Reshaping an antibody against the IFC-2 LTD domain

The target is the LTD domain of ifc-2, an intermediate filament protein from Caenorhabditis elegans.

Target sequence: SGRHFHSWYLGTISINQVTPSYIELKNICKIRRVDVGGFRIEQSVNGQVLGSAQINVPLILDPQEVVRFNHRHGKYLGQFFMDVDAFDNSTVARTSMYNYTEPHEERAWFVYLD

Starting antibody Fv: VH: EVQLVESGGGLVQPGRSLRLSCTASGFTFDDYWMSWVRQAPGKGLEWVAEIQDKESAGHTEYAESVKGRFTISRDDSKSIVYLQMNSLRTEDTALYYCTRQEVSVDKYTGLTYYYLDVWGKGTTVTVSS VL: DIQMTQSPSSVSASVGDRVTITCRASQSVRNFLNWYQQKPGKAPKLLIYAASKLQSGVPSRFSGSGSGTDFTLTISSLQPEDFASYFCQQGLNTPLTFGGGTKVEME

Predicted complex (target, then binder):
């Protein structure tokens, strides 16, 4: 089994899972389609941002849809630098999402718990 | 030539254990995700488990039907994928295929998608009293 | 989980026929839909990935189309080696799920 985690979201888009290979976004709404274009994802360790990527195209998530953004050796949109399985218990690793209109207000986050 | 060769199948009683092996050759094994897919006699295909590449620390996922009973693992030094199957049930009876899982990114959206581009010939597991 | 439904379950056809197989997903899989061929007693073989991209070494008589929930595999002129079962599979999310298959058999 994996490590324990805690996640939070303010609207309808959650960060559903974070692994060394991908970040999952989920539209938790059962009826509405949501455009996540322009949303920014950051990864930080102990409060220091190590990586950031933005969804640079219109991207509509259907109700309950789950999609993955994967890290592969420098070839893909946005590089996620966090290897959460390599961090020790003294390290606070956080993945955060911001919408384009309010770029300083976290709209969702995912944190591994000790 | 890219090859996957499964072994370890056999006849076992319900509740027993069996370990399948899959030996890979002809490609850089460390860089690929690997999966097991099974096919019950006269039935369709069911994805069972996956294990990610070395860069992803071998992260695993399982079909709900086998979660807690089956364990996928890999030995990158030997280019072998294993499937440890515990608490076997009659419904686990199937031909088990080892597969190489491609992980690709859609250039427009950046979204990840998967396909199974190389298959072994399979090894048969029969669970029967 | 995303359910995949194929139709028809079987089709009888002759060499030279155009054969069309359909696959429907219970929710959108975008264009992340793959097709496999399985001959009797053999392992599946990838034919098409990402709805319409032909795998290396697959004859051009095979083509795929569709997006969202509805997909089609077409064999433009059936050859003797094409009598087999065909499976679709969504590649968007785990668990990776397959259609129930379509058997193409000689009339």
């Amino acid at each position: 089994s994996g490590r324990h985690f805690h996640s939070w979201y303010l609207g309808t888009i959650s960060i559903n899972q974070v692994t060394p290979s991908y970040i999952e976004l989920k539209n938790i709404c059962k009826i509405r389609r949501v455009d996540v274009g322009g949303f920014r994802i950051e990864q930080s360790v102990n409060g220091q941002v190590l990586g950031s990527a933005q969804i640079n195209v219109p991207l509509i998530l259907d109700p309950q849809e789950v999609v993955r953004f994967n890290h592969r050796h420098g070839k893909y949109l946005g590089q996620f630098f966090m290897d959460v399985d390599a961090f020790d218990n003294s390290t606070v690793a956080r993945t955060s999402m911001y919408n384009y209109t309010e770029p300083h207000e976290e709209r969702a986050w995912f944190v591994y718990l000790d | 030539e890219v090859q996957l060769v499964e072994s370890g199948g056999g006849l076992v009683q319900p509740g027993r254990s069996l370990r399948l092996s899959c030996t890979a050759s002809g490609f850089t094994f460390d860089d690929y995700w690997m999966s097991w897919v099974r096919q019950a006699p006269g039935k369709g295909l069911e994805w069972v488990a996956e294990i990610q590449d070395k860069e992803s620390a071998g992260h695993t996922e399982y079909a709900e039907s086998v979660k807690g009973r089956f364990t996928i693992s890999r030995d990158d030094s030997k280019s072998i994928v294993y499937l440890q199957m515990n608490s076997l049930r009659t419904e686990d009876t199937a031909l088990y295929y080892c597969t190489r899982q491609e992980v690709s990114v859609d250039k427009y959206t950046g979204l990840t998608y998967y396909y199974l581009d190389v298959w072994g010939k399979g090894t048969t597991v029969t669970v029967s009293s | 989980d995303i359910q995949m439904t194929q139709s028809p379950s079987s089709v009888s056809a002759s060499v030279g026929d155009r054969v069309t197989i359909t696959c429907r997903a219970s929710q959108s899989v975008r264009n992340f839909l793959n097709w496999y061929q399985q001959k009797p007693g053999k392992a599946p073989k990838l034919l098409i990935y990402a709805a319409s991209k032909l795998q290396s070494g697959v004859p051009s008589r095979f083509s795929g189309s569709g997006s969202g929930t509805d997909f089609t595999l077409t064999i433009s002129s059936l050859q003797p080696e094409d009598f087999a079962s065909y499976f679709c599979q969504q590649g968007l999310n785990t668990p990776l799920t397959f259609g129930g298959g379509t058997k193409v058999e000689m009339e």

The site centres on the target strand from E65 to N70, with P20 to Y22, the V57 to D62 loop, H71 to H73 and helical Y76 around it. Every structure and outcome here is computed, and none comes from a binding measurement.

Binder residues carry HC or LC for heavy or light chain, and unprefixed residues belong to the target. Numbering runs sequentially along each chain, without an antibody scheme.

Mutant 1. Problem: HC S56 grazes P20 and S21, HC Y108 rests on V57, and HC L111 covers L59, V67 and F69. With HC S56D, HC Y108E and HC L111A, does the antibody hold on as well as before? Solution: No, predicted binding is far worse. No reliable pose emerges, though trading hydrophobic bulk for negative charge is a plausible cause.

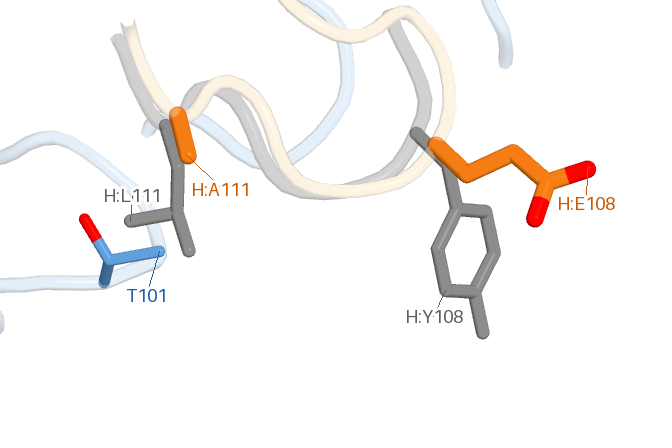
HC L111A and HC Y108E near target T101, with the old binder overlaid on the new pose, old side chains gray, new ones orange and target residues blue. Throughout, dashed lines are the polar contacts of just the one model drawn; a bond that most other predictions lack is treated as absent in the text.

Mutant 2. Problem: HC G110, in CDR-H3, only brushes R68, F69 and L77. Does HC G110F damage the interface? Solution: Yes, predicted binding suffers. The ring reaches V57 and Y76, but HC Y108 loses V57 and HC T112 loses some contact with R68, suggesting that bulk here displaces useful neighbours.

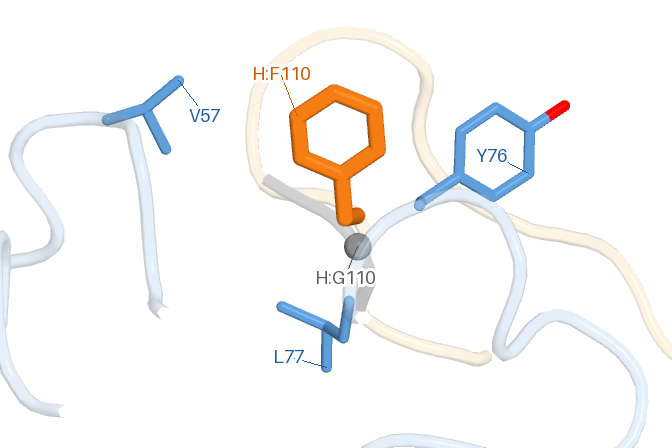
HC G110F with target V57, Y76 and L77.

Mutant 3. Problem: HC S56 grazes P20 and S21, HC T109 leans on L59, and LC L92 skims E65 to V67. Which binds more strongly, the start or a mutant with HC S56Y, HC T109S and LC L92K? Solution: The mutant is predicted stronger and becomes the best design so far. The tyrosine lies against S21 and hydrogen-bonds to H71, while the serine makes little contact. The lysine forms a salt bridge with E65 and a hydrogen bond to the V66 backbone. Either new anchor could explain the gain.

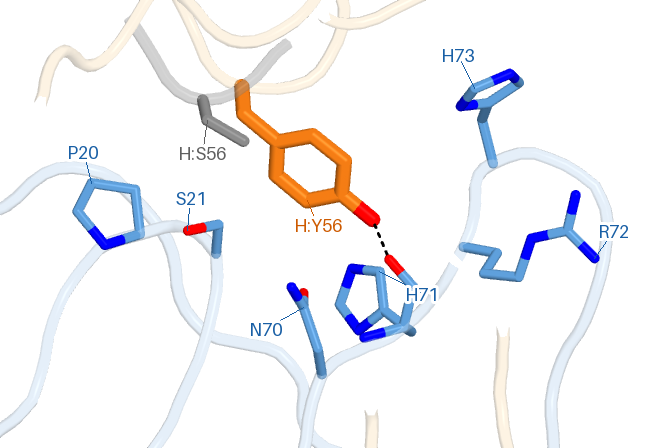
HC S56Y with target P20, S21 and N70 to H73.

Mutant 4. Problem: HC D31, in CDR-H1, has no lasting target contact. Would HC D31Q strengthen binding? Solution: No, predicted binding stays about the same. Its new hydrogen bond to R72 uses the binder's backbone, so the glutamine side chain probably adds little.

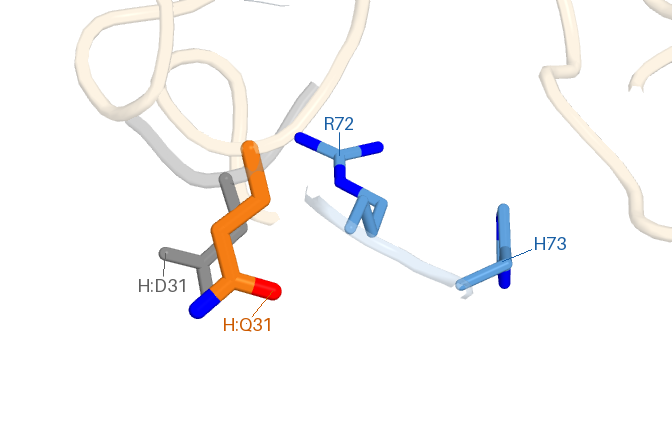
HC D31Q with target R72 and H73.

Mutant 5. Problem: HC S109 lightly touches V57, L59 and F69. Does the HC S109P mutant hold on as well? Solution: No, it is predicted to hold less well. Proline settles against L59, but HC T112 stops packing against R68. The rigid ring may strain CDR-H3.

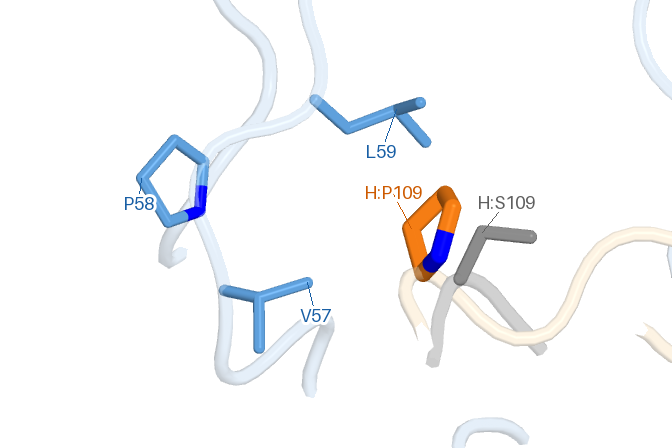
HC S109P with target V57, P58 and L59.

Mutant 6. Problem: HC L111 sits on the hydrophobic patch of L59, V67 and F69. Does HC L111A alone harm the interface? Solution: Yes, modelled binding weakens. Alanine scarcely reaches V67, R68 and F69, and probably leaves the patch poorly covered.

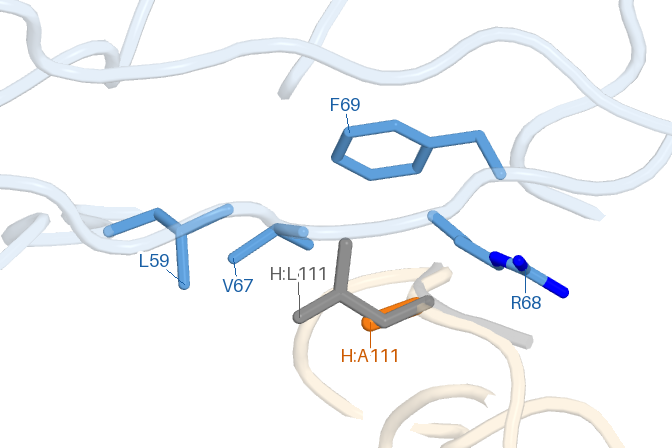
HC L111A with target L59, V67, R68 and F69.

Mutant 7. Problem: HC W33, in CDR-H1, now just grazes S21 and N70. Which binds more strongly, HC W33Y or the best design so far? Solution: The mutant has a slight predicted edge and is carried forward. Tyrosine hydrogen-bonds to both residues, so its hydroxyl seems to suit this polar spot.

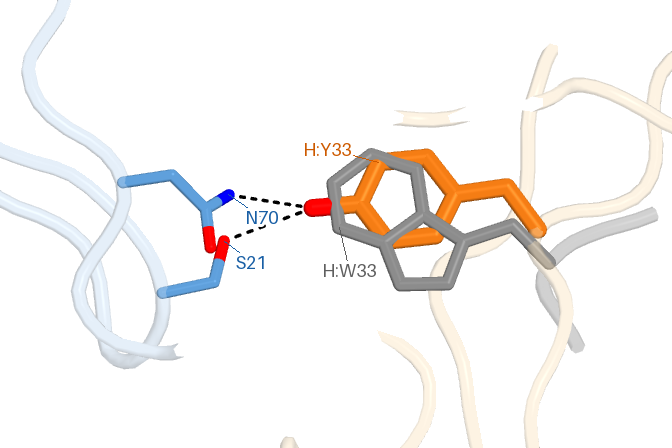
HC W33Y with target S21 and N70.

Mutant 8. Problem: In CDR-H3, HC V105 rests on H73 and Y76, HC L111 covers the hydrophobic patch, and HC D117 has no regular target partner. Would HC V105E, HC L111A and HC D117A strengthen binding? Solution: No, predicted binding is about level. Alanine again largely leaves the patch, but the glutamate meets G74 and Y76 and hydrogen-bonds to the K75 backbone, while HC E55 gains a salt bridge with R72. These gains may offset the loss.

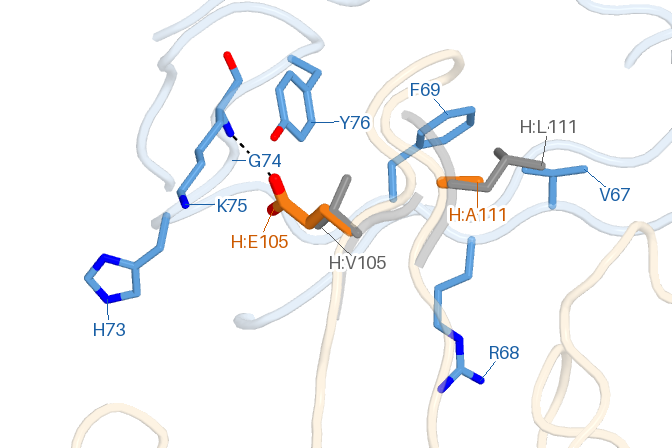
HC V105E and HC L111A with target V67 to F69 and H73 to Y76.

Mutant 9. Problem: HC K107, in CDR-H3, lies against Y76. Does the HC K107E mutant hold on as well? Solution: Yes, about as well in the prediction. It hydrogen-bonds to Y76 through its own backbone, which suggests that side-chain charge matters little here.

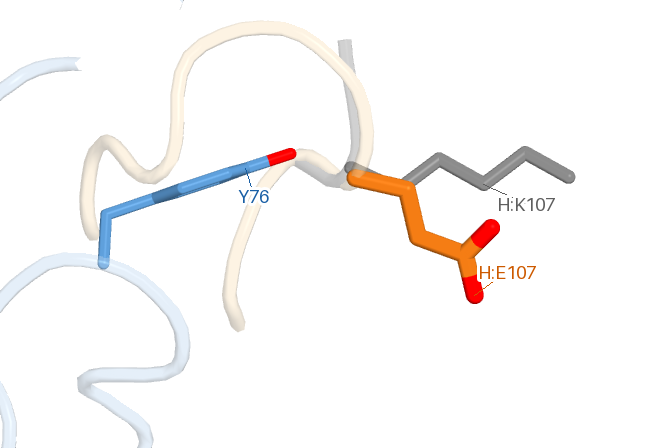
HC K107E with target Y76.

Mutant 10. Problem: HC V105 touches H73 and Y76, while LC R30 and LC K92 both form salt bridges with E65. Do HC V105H, LC R30H and LC K92W damage the interface? Solution: Yes, predicted binding suffers badly. The antibody cannot be placed with confidence. Removing both positive partners of E65 is a likely cause, though no swap is isolated.

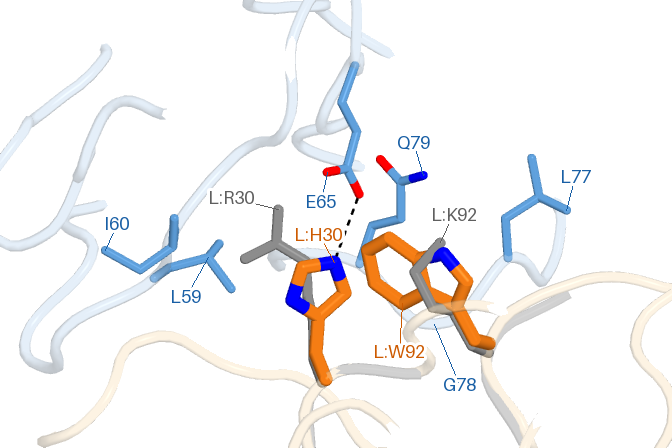
LC R30H and LC K92W with target L59, I60, E65 and L77 to Q79, the old binder overlaid on the new pose.

Mutant 11. Problem: HC Q52 hydrogen-bonds to S21, HC Y56 covers P20, S21 and H71, and LC T94 hydrogen-bonds to R68. Which is stronger, the best design so far or one with HC Q52H, HC Y56Q and LC T94W? Solution: Neither, as predicted binding looks equivalent. Histidine keeps the S21 bond, glutamine bonds to S21 and N70, and tryptophan only skims R68. The polar CDR-H2 contacts may balance the light-chain loss.

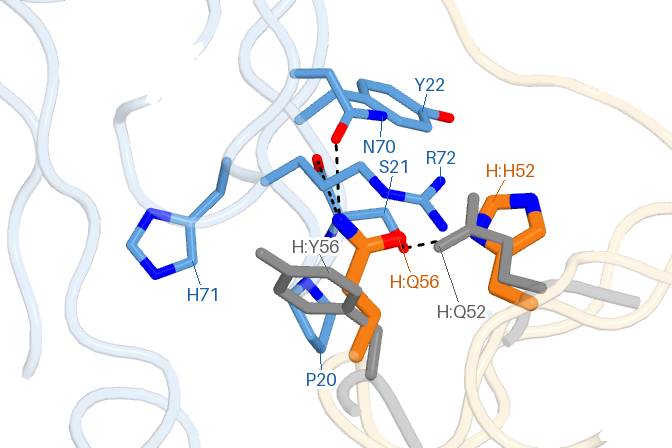
HC Y56Q and HC Q52H with target P20 to Y22 and N70 to R72.

Mutant 12. Problem: HC Y114 hydrogen-bonds to R68, LC K92 pairs with E65, and LC N93 bonds to the V66 backbone. Would HC Y114D, LC K92N and LC N93F strengthen binding? Solution: No, it is predicted to weaken greatly. The pose shifts: aspartate pairs with R72, asparagine has no stable contact, and phenylalanine lies along V66 to R68. The lost polar links probably help align the antibody on the strand.

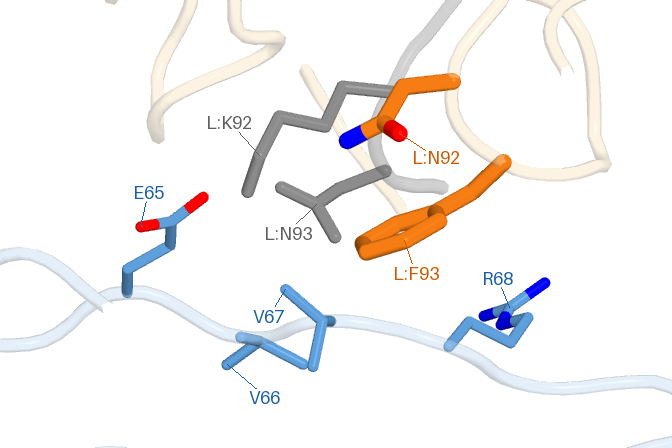
LC N93F and LC K92N with target E65 to R68.

Mutant 13. Problem: HC Y56 covers P20, S21 and H71, HC T112 hydrogen-bonds to the strand at R68 and N70, and LC K92 pairs with E65. With HC Y56V, HC T112W and LC K92R, does the antibody hold on as well? Solution: No, its predicted hold is far weaker. There is no dependable pose to explain why, although tryptophan may crowd the strand.

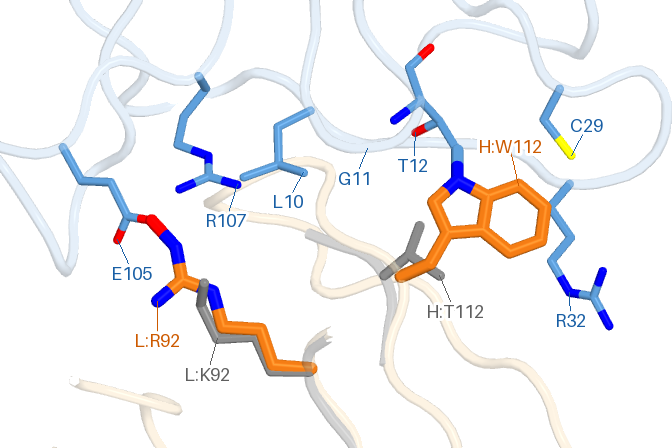
HC T112W and LC K92R with target L10 to T12, C29, R32, E105 and R107, the old binder overlaid on the new pose.

Mutant 14. Problem: HC Y33 hydrogen-bonds to S21 and N70. Does HC Y33H harm the interface? Solution: No, binding is expected to hold. Histidine merely brushes S21, but HC Y56 picks up a bond to N70, which may compensate.

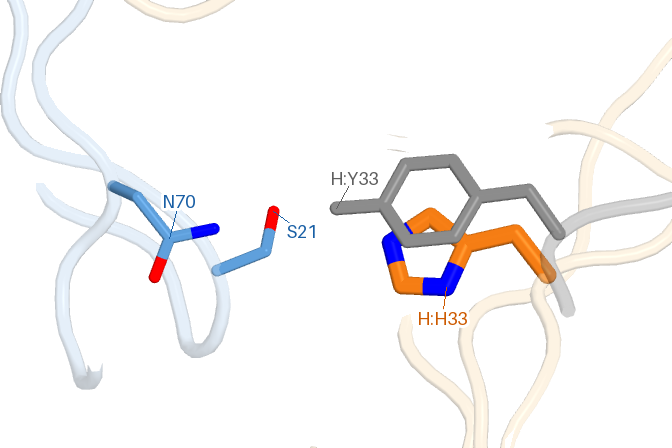
HC Y33H with target S21 and N70.

Mutant 15. Problem: HC A57 rests on V84, HC T112 grips R68 and N70, and LC S28 grazes D62. Which is stronger, the best design so far or one with HC A57V, HC T112W and LC S28R? Solution: The best design so far is predicted to bind more strongly. Valine loses V84, and tryptophan keeps the backbone pairing with R68 but lacks threonine's side-chain hydrogen bonds. Arginine pairs with D62 and E65, yet approaches positive R33. Any of these could contribute.

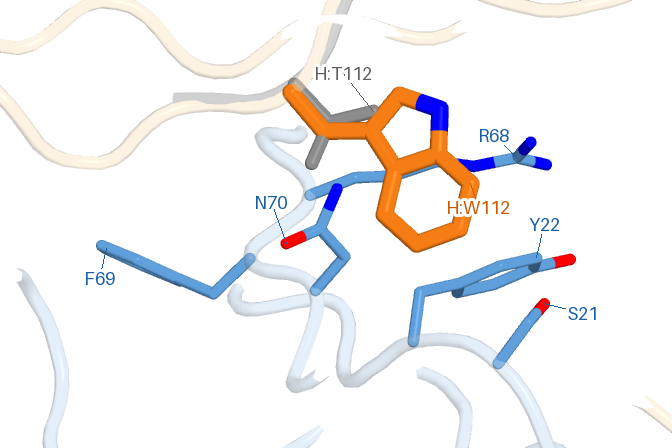
HC T112W with target S21, Y22 and R68 to N70.

Mutant 16. Problem: HC L111 covers L59, V67 and F69. Would HC L111I strengthen binding? Solution: Yes, predicted binding improves, and the swap is kept. Isoleucine touches the same residues, and HC Y108 regains V57. Its branching may fit the patch better, though the contacts alone do not settle this.

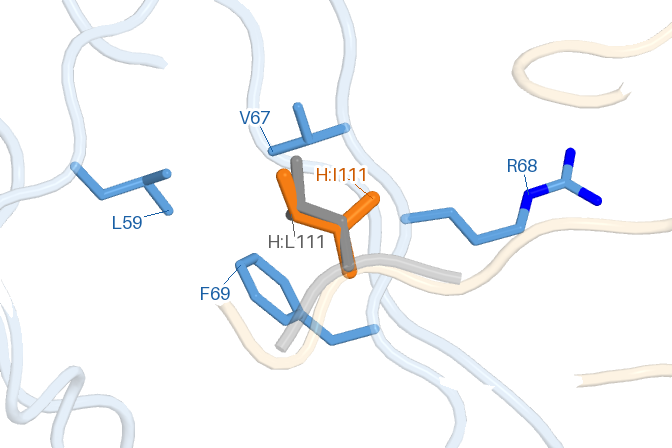
HC L111I with target L59, V67, R68 and F69.

Mutant 17. Problem: HC V103, in CDR-H3, leans on H73. Does the HC V103H mutant hold on as well? Solution: Yes, modelled binding is much the same. Histidine only grazes N70 and some nearby packing is lost, perhaps offset by a new bond from HC Y56 to N70.

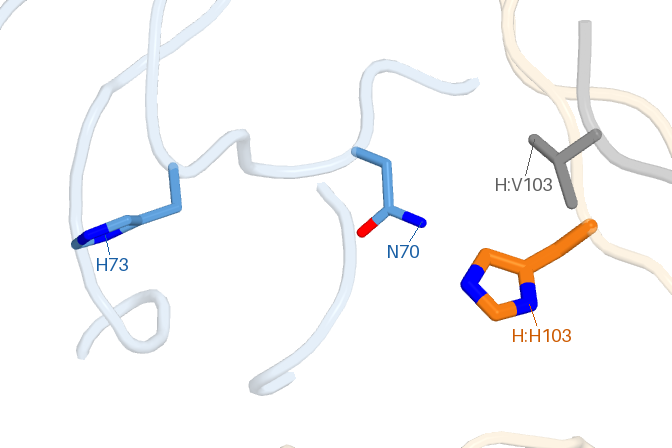
HC V103H with target N70 and H73.

Mutant 18. Problem: HC Y108 rests on V57 and hydrogen-bonds to the P58 backbone. Does HC Y108M damage the interface? Solution: Probably, as the prediction leans toward weaker binding. Methionine loses that bond and hardly reaches V57, while HC I111 slips off F69. The tyrosine may steady this part of the loop.

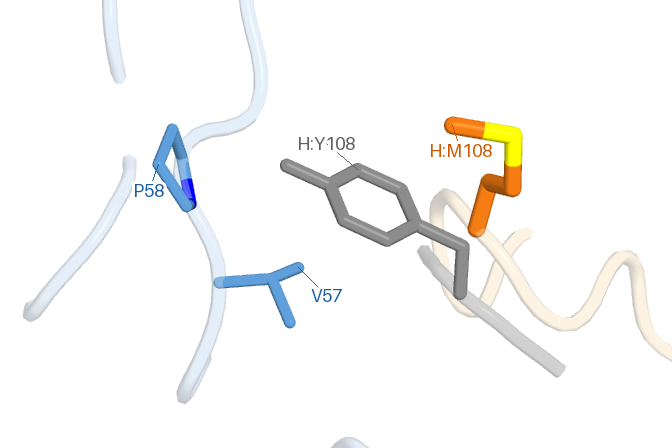
HC Y108M with target V57 and P58.

The overall best is mutant 16, which carries HC W33Y, HC S56Y, HC T109S, HC L111I and LC L92K. Its predicted binding is far better than the start's, with moderate confidence in the modelled interface.

Final design: VH: EVQLVESGGGLVQPGRSLRLSCTASGFTFDDYYMSWVRQAPGKGLEWVAEIQDKEYAGHTEYAESVKGRFTISRDDSKSIVYLQMNSLRTEDTALYYCTRQEVSVDKYSGITYYYLDVWGKGTTVTVSS VL: DIQMTQSPSSVSASVGDRVTITCRASQSVRNFLNWYQQKPGKAPKLLIYAASKLQSGVPSRFSGSGSGTDFTLTISSLQPEDFASYFCQQGKNTPLTFGGGTKVEME

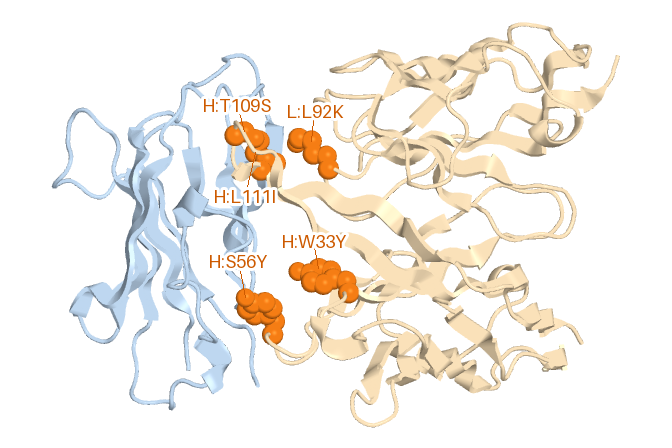
The whole final complex, with the target pale blue, the binder pale orange and side chains that differ from the start as orange spheres.

For this target, the predictions favor a CDR-H3 that fits closely along the central strand. HC T112 supplies a small hydroxyl side chain and backbone pairing at R68, HC I111 covers L59, V67 and F69 with branched hydrophobic bulk, and HC Y108 reaches V57 and P58. Around that core, they favor positive LC R30 and LC K92 beside E65, acidic HC E61 and polar HC Y114 beside R68, and hydrogen-bonding side chains at HC 33, 52 and 56 facing S21, N70 and H71.

The predictions argue against phenylalanine at HC 110, proline at HC 109, uncompensated alanine at HC 111 and probably methionine at HC 108. Tryptophan at HC 112 and removal of the positive charges near E65 also look best avoided, though that evidence comes only from combined swaps.